Minibinder design against the universal stress protein UspA

The binder covers the C-terminal strand of UspA from Halobacteria, the helix before it and the neighbouring loops. This surface offers backbone for strand pairing, hydrophobic side chains and a rim of charges.

Target sequence: MKRALVVIDDTDKHRELFAEAVEIVRGTDAELELFSWVTPDEFESDVETLEAAEQAGGGTYSNATANDIVTNFAHEFAEAVCGSNLPQYDVSSAVTEDDAVAEHILDAARQSDCDHIFLVGRRRSPTGKVLFGDVAQEVILNFDGNVTVSMS

Starting binder, 70 residues: SPDRKLTVTVRRDGKDLFTIKETEGSAPKVFRGDDDEPDEEAVELLRRFMRFASSPREAIALLIAYLKSQ

The two are predicted to dock like this:
């Protein structure tokens, strides 16, 4: 392992996976990259919330960008999970729909020369059928390296 | 010469369940937990998926989807 990308999200499973990935990274001399993402609708809602808080505060705050909103989550996530054991890490982020997130993960991993991807596997659809196009499935089909999939 | 090989590790409840290793010119190998020898039942299941898959990687993806459903 030279460089690992960990997909993060605000769930207990993602926190558990990140903690496990950090332990593995600390046991090697590997670099760490966090990948964070939101949908366009979630991003719009976050911007509206920030704008409302700025207006209620009676002043103007700095203009947060899409990148700042998503990147700030990644920093807070890492601090919350690791605290004083926080390794050095980079952040990559995307605003994307669910059906395109795998492409962004692969692009980030390739651009940074990651040889390992950690992600939470989703259950199959509520109808029980096996779906190609799940994020984990798309990553496995297209990544040359190591993939760790955590199941619920 | 094995370059750009896929290895998939499947975890559940903080434990490694399966490791699936892409191989050159043969069916991928499937290992249970930390076992040093391939799991023959899992290899047979993978061979069944390979009859429907267009590639060894697609068969691995099908196996993982099946394991998620268990």

Every structure and outcome here is a computed prediction, unverified by experiment.

Initially, the binder's first strand pairs with the target from Gly145 to Met151, while its second helix runs past target Ile140, Gln137 and the loop around Arg122. Swaps always name binder residues, and each candidate is built on and compared with the incumbent, the best design so far.

1. With Val8→Phe in place, the binder is predicted to underperform the incumbent. Val8, on the pairing strand, rests against target Ile140, whereas the variant has no reliable placement on the target. The space may be too tight for an aromatic ring.

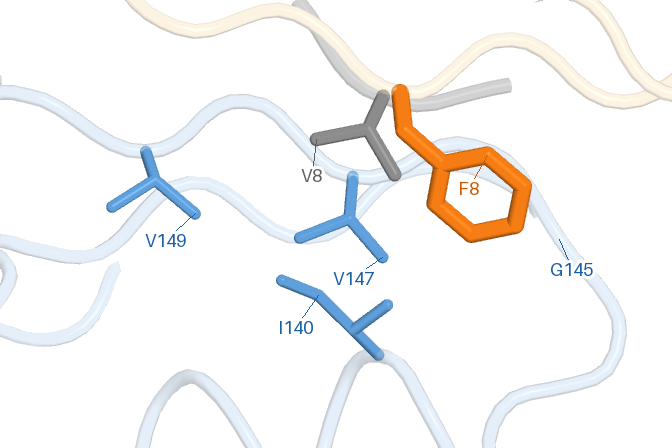
Val8→Phe near target Ile140, Val147 and Val149, with the old side chain gray, the new one orange and target residues blue. Here and below, any dashes link polar atoms that lie close in one sampled model; the text counts only contacts that most of the models share.

2. Under Leu6→Ile, predicted affinity goes down. Leu6, in the loop leading into the strand, also touches target Ile140, and the complex becomes uncertain without it. The two side chains are isomers, so branching nearer the backbone may spoil the fit.

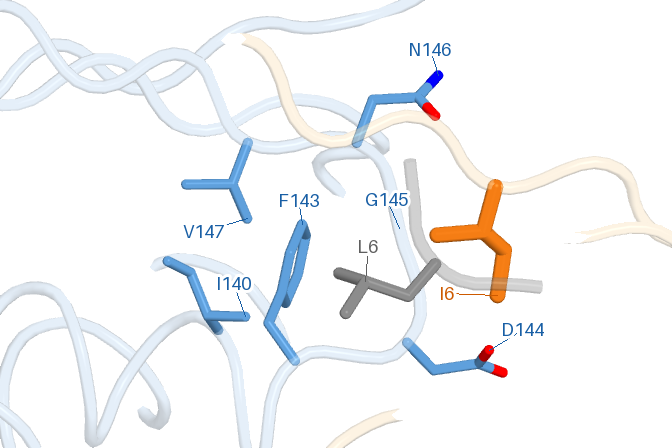
Leu6→Ile beside target Ile140, Phe143 and Val147.

3. For Leu6→Ile + Arg11→Val, the computed call is worse. Arg11 pairs through its backbone with target Val149 and Met151, leans on Thr148 and forms a salt bridge with Glu20. No dependable pose emerges, but Ile6 has that effect alone, so valine cannot be blamed.

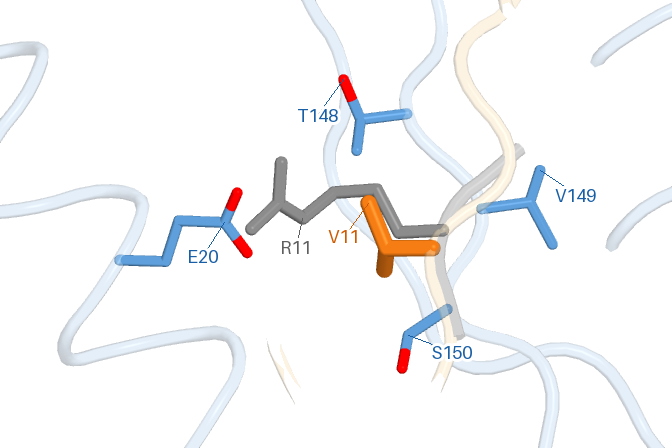
Arg11→Val near target Glu20, Thr148 and Ser150.

4. Per the model, Arg4→Met probably leaves recognition of the target intact. Arg4, in the N-terminal loop, lies against target Asp144; methionine only grazes it, while binder Lys5 gains a backbone hydrogen bond to target Gly145. The charge seems dispensable here, but the incumbent stands.

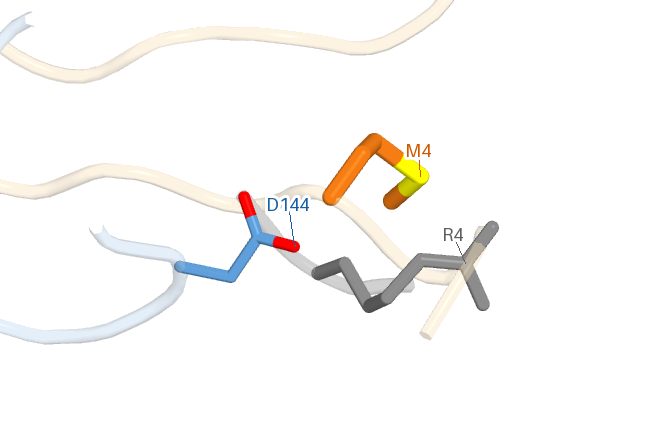
Arg4→Met beside target Asp144.

5. The predicted affinity class for Arg11→Gly + Ile60→Leu is compromised. Glycine gives up the salt bridge to target Glu20 and may loosen the strand, while Ile60, on the second helix, only brushes target Ile140. The variant cannot be placed with confidence, and either swap could be responsible.

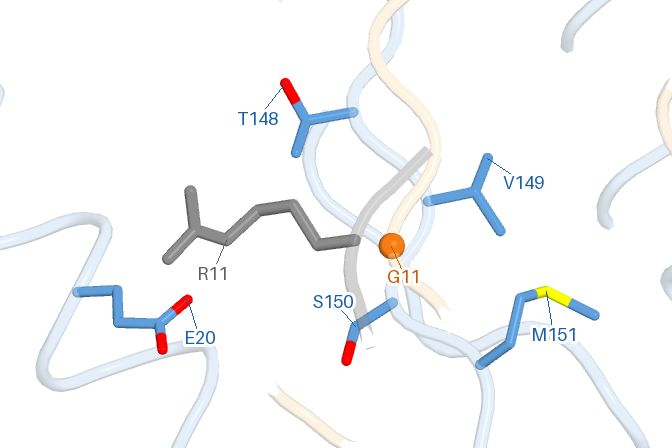
Arg11→Gly near target Glu20 and the strand from Thr148 to Met151.

6. Carrying Gly14→His + Ile64→Asp, the binder appears in the model to fall behind the incumbent, with no settled binding mode. Gly14, in a loop, hardly reaches target Glu20, but Ile64 on the helix sits against target Ile140. A carboxylate on that hydrophobic patch is the likelier culprit, though it is not tested alone.

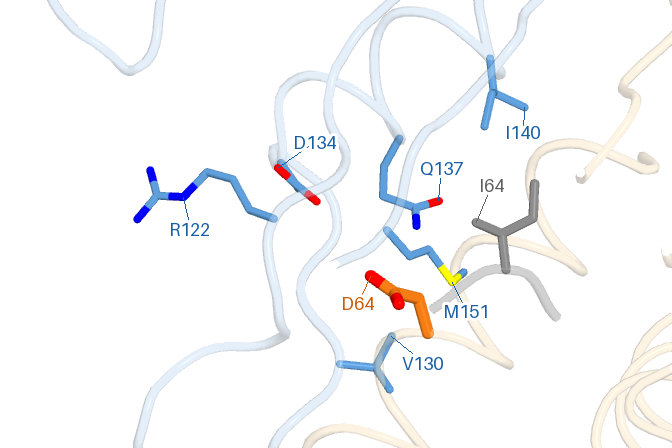
Ile64→Asp, overlaid on the earlier design's pose, near target Val130, Gln137 and Ile140.

7. Under Arg11→Ile + Arg57→Glu, computed affinity drops. Arg57, on the helix, touches target Leu141, hydrogen-bonds to the Phe143 backbone and pairs with Asp144. Glutamate would bring like charges together there, which may explain why the pose becomes uncertain, although Arg11's salt bridge is removed too.

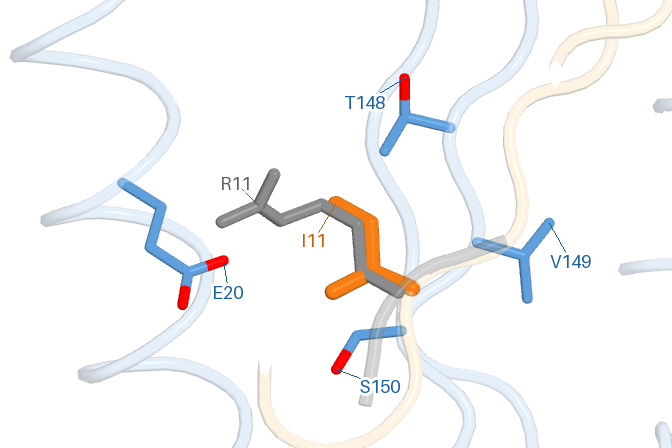
Arg11→Ile beside target Glu20, Thr148 and Ser150.

8. For Arg12→Asn, the model's call is worse. Arg12 ends the pairing strand against target Met151, and the asparagine variant finds no convincing pose. Asparagine's modest strand propensity could contribute, but that contact alone does not explain the result.

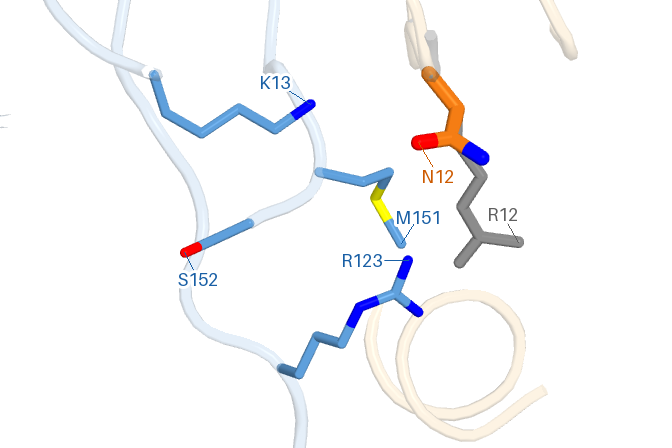
Arg12→Asn near target Arg123, Met151 and Ser152.

9. Per the model, Arg11→Gln + Glu58→Asp probably impairs recognition. Glutamine cannot keep the salt bridge to target Glu20, and aspartate shortens a helix side chain that lies against target Phe132. The docking is too uncertain to say which matters.

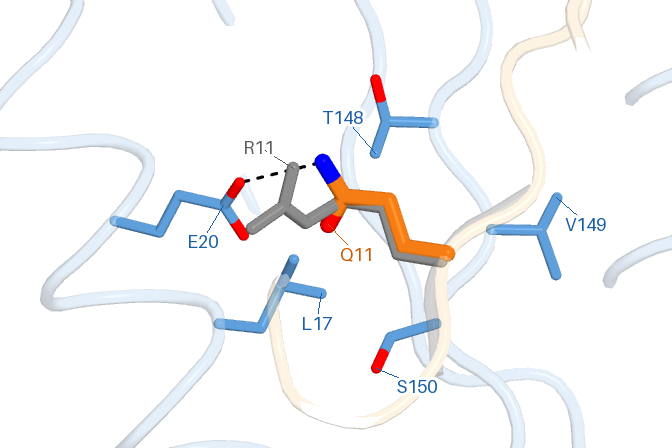
Arg11→Gln near target Leu17, Glu20 and Thr148.

10. The predicted affinity class for Asp16→Val + Lys68→Leu is greatly improved. Lys68, near the helix's end, contacts target Gly121, Arg122 and Met151 and forms a salt bridge with Asp134. Leucine keeps Met151 and trades the rest for a backbone hydrogen bond with Arg123. Elsewhere, binder Thr7 gains contact with target Asn146, Arg57 with the Ile140 backbone, and Glu58 with Leu141.

A nonpolar residue may seat the helix better beside Met151. Position 16 has no steady target contact before or after, but valine could stabilize the binder's second strand. Neither swap can take sole credit, and both pass into the new incumbent.

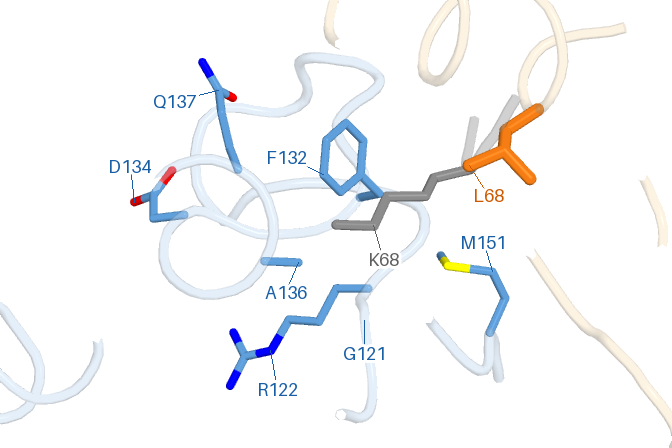
Lys68→Leu among target Gly121, Arg122, Asp134 and Met151.

11. With Leu62→Glu in place, the binder is predicted to outbind the incumbent. Neither residue at this helix position holds a lasting contact with the target, so contacts do not explain the gain; glutamate may simply suit the solvent better. This swap is also carried forward.

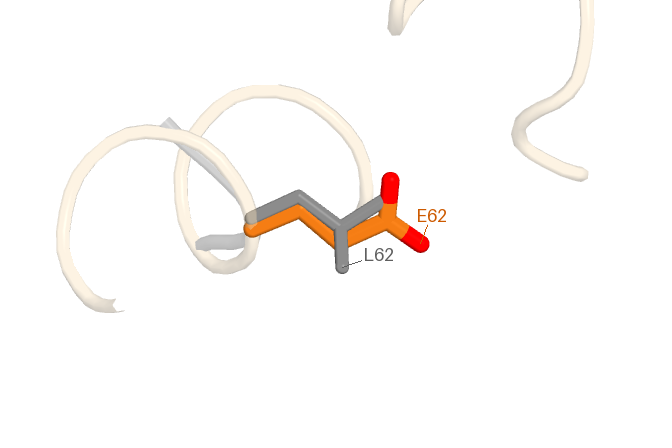
Leu62→Glu, with no target residue close enough to be drawn.

12. Under Val8→Leu + Glu58→Asn, modelled affinity falls. Leu8 reaches target Val147 as well as Ile140, and Asn58 still touches Leu141. Some contacts form nearby, but binder Arg4 loses the incumbent's salt bridge to target Asp113, Arg12 leaves Ser152, and Ile64 leaves Phe132. Extra bulk at position 8 may shift the binder, consistent with the phenylalanine result, though Asn58 could also contribute.

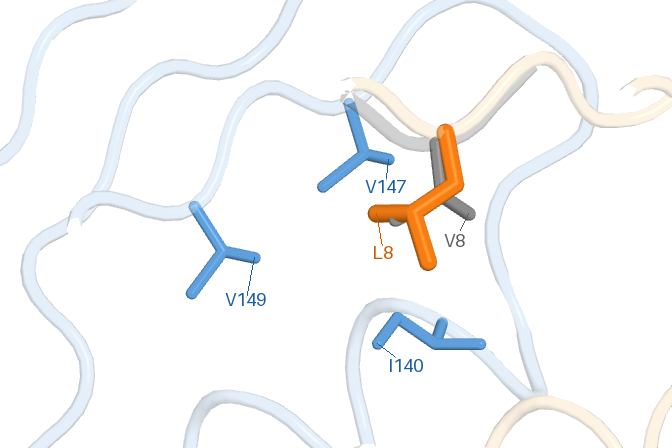
Val8→Leu against target Ile140, Val147 and Val149.

13. For Arg11→Ile, the computed call is no real difference, and the incumbent stays. Isoleucine loses the salt bridge to target Glu20 but keeps the backbone pairing and the Thr148 contact, and adds Ser150. Binder Asp13 also gains a salt bridge to target Lys13. Arg11's charge is evidently expendable in this background, which casts suspicion on Arg57→Glu in candidate 7.

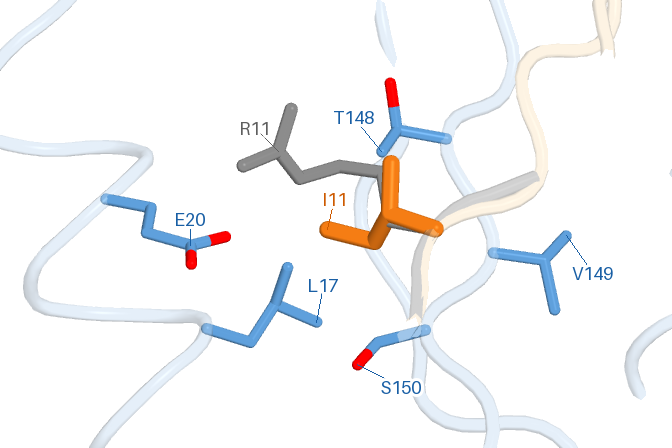
Arg11→Ile near target Glu20, Thr148 and Ser150.

14. Per the model, Arg12→Ala probably leaves recognition unchanged, and it is not adopted. Arg12 lies along target Met151 and Ser152; alanine just skims Met151 and Arg123, while binder Val10 picks up contact with Met151. A long side chain seems unnecessary here, so the earlier setback may reflect asparagine itself or the starting background.

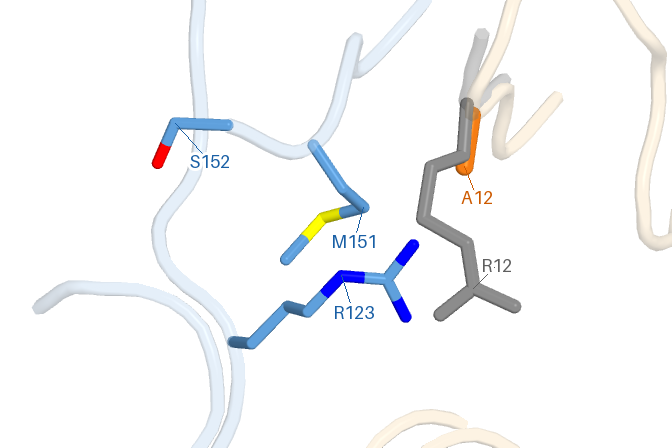
Arg12→Ala beside target Arg123, Met151 and Ser152.

15. The predicted affinity class for Asp13→Trp is essentially unaltered. Binder Asp13, in the loop after the strand, has only a glancing contact with target Lys13, and tryptophan finds no steady partner. The position seems too peripheral for its bulk to count, and the incumbent remains.

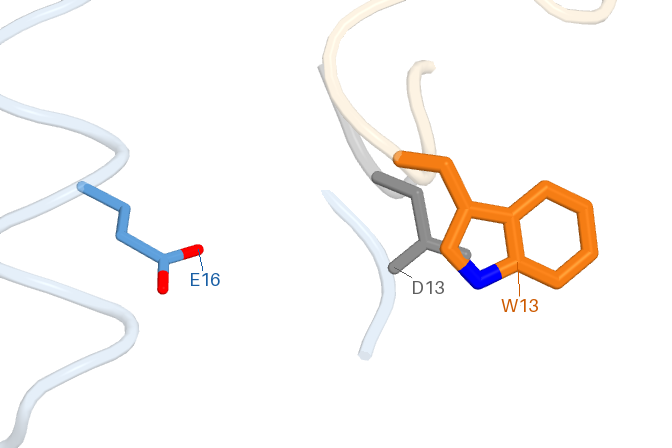
Asp13→Trp near target Glu16.

16. With Thr7→Leu + Asp13→Val in place, the binder is predicted to fall far short of the incumbent. Leu7 keeps contact with target Asn146 and the backbone bond to Val147, but loses the one to Gly145, and binder Arg4 parts from target Asp113. Val13 merely brushes target Glu16 and Glu20, while binder Gly14 gains a backbone hydrogen bond with Glu20. Since position 13 tolerates tryptophan, fraying at position 7 is the likelier, though unproven, cause.

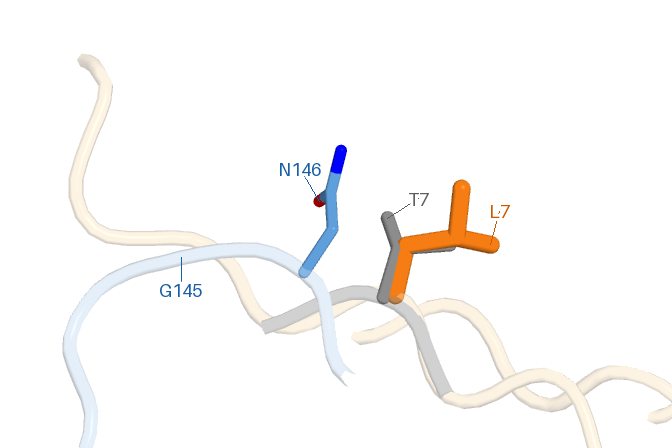
Thr7→Leu beside target Gly145 and Asn146.

The best design overall is candidate 11, carrying Asp16→Val + Leu62→Glu + Lys68→Leu. It is predicted to bind far better than the starting design, with a confidently modelled interface.

Final binder: SPDRKLTVTVRRDGKVLFTIKETEGSAPKVFRGDDDEPDEEAVELLRRFMRFASSPREAIAELIAYLLSQ

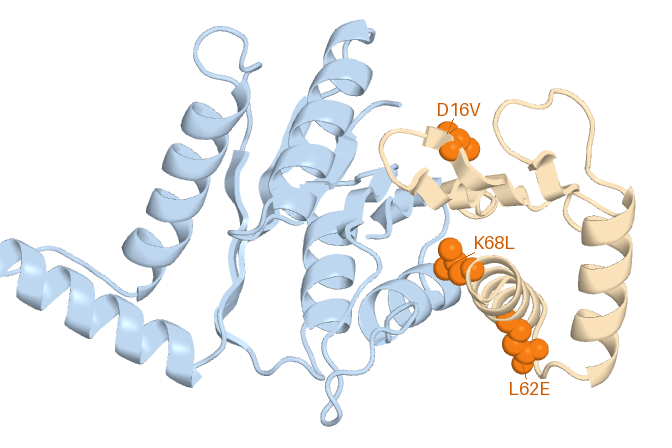
The final complex, with the target pale blue, the binder pale orange and side chains that differ from the start as orange spheres.

For this target, the predictions favor a binder strand whose positions 5, 7, 9 and 11 pair with the backbone from Gly145 to Met151. They favor threonine at 7, leucine at 6 against target Val147, and compact valine at 8 against Ile140. On the helix, they favor Arg57 facing target Asp144, Glu58 beside Leu141, hydrophobic Ile64 against Phe132 and Leu68 against Met151. Away from the interface, they favor Glu62, and Val16 as tested together with Leu68.

Binder positions 4, 11, 12 and 13 each tolerate a nonpolar replacement, without predicted gain. The predictions argue against isoleucine at 6, bulk at 8 and, in the starting design, asparagine at 12. More tentatively, since these come from paired swaps, they disfavor leucine at 7, acids at 57 or 64, and shortening Glu58.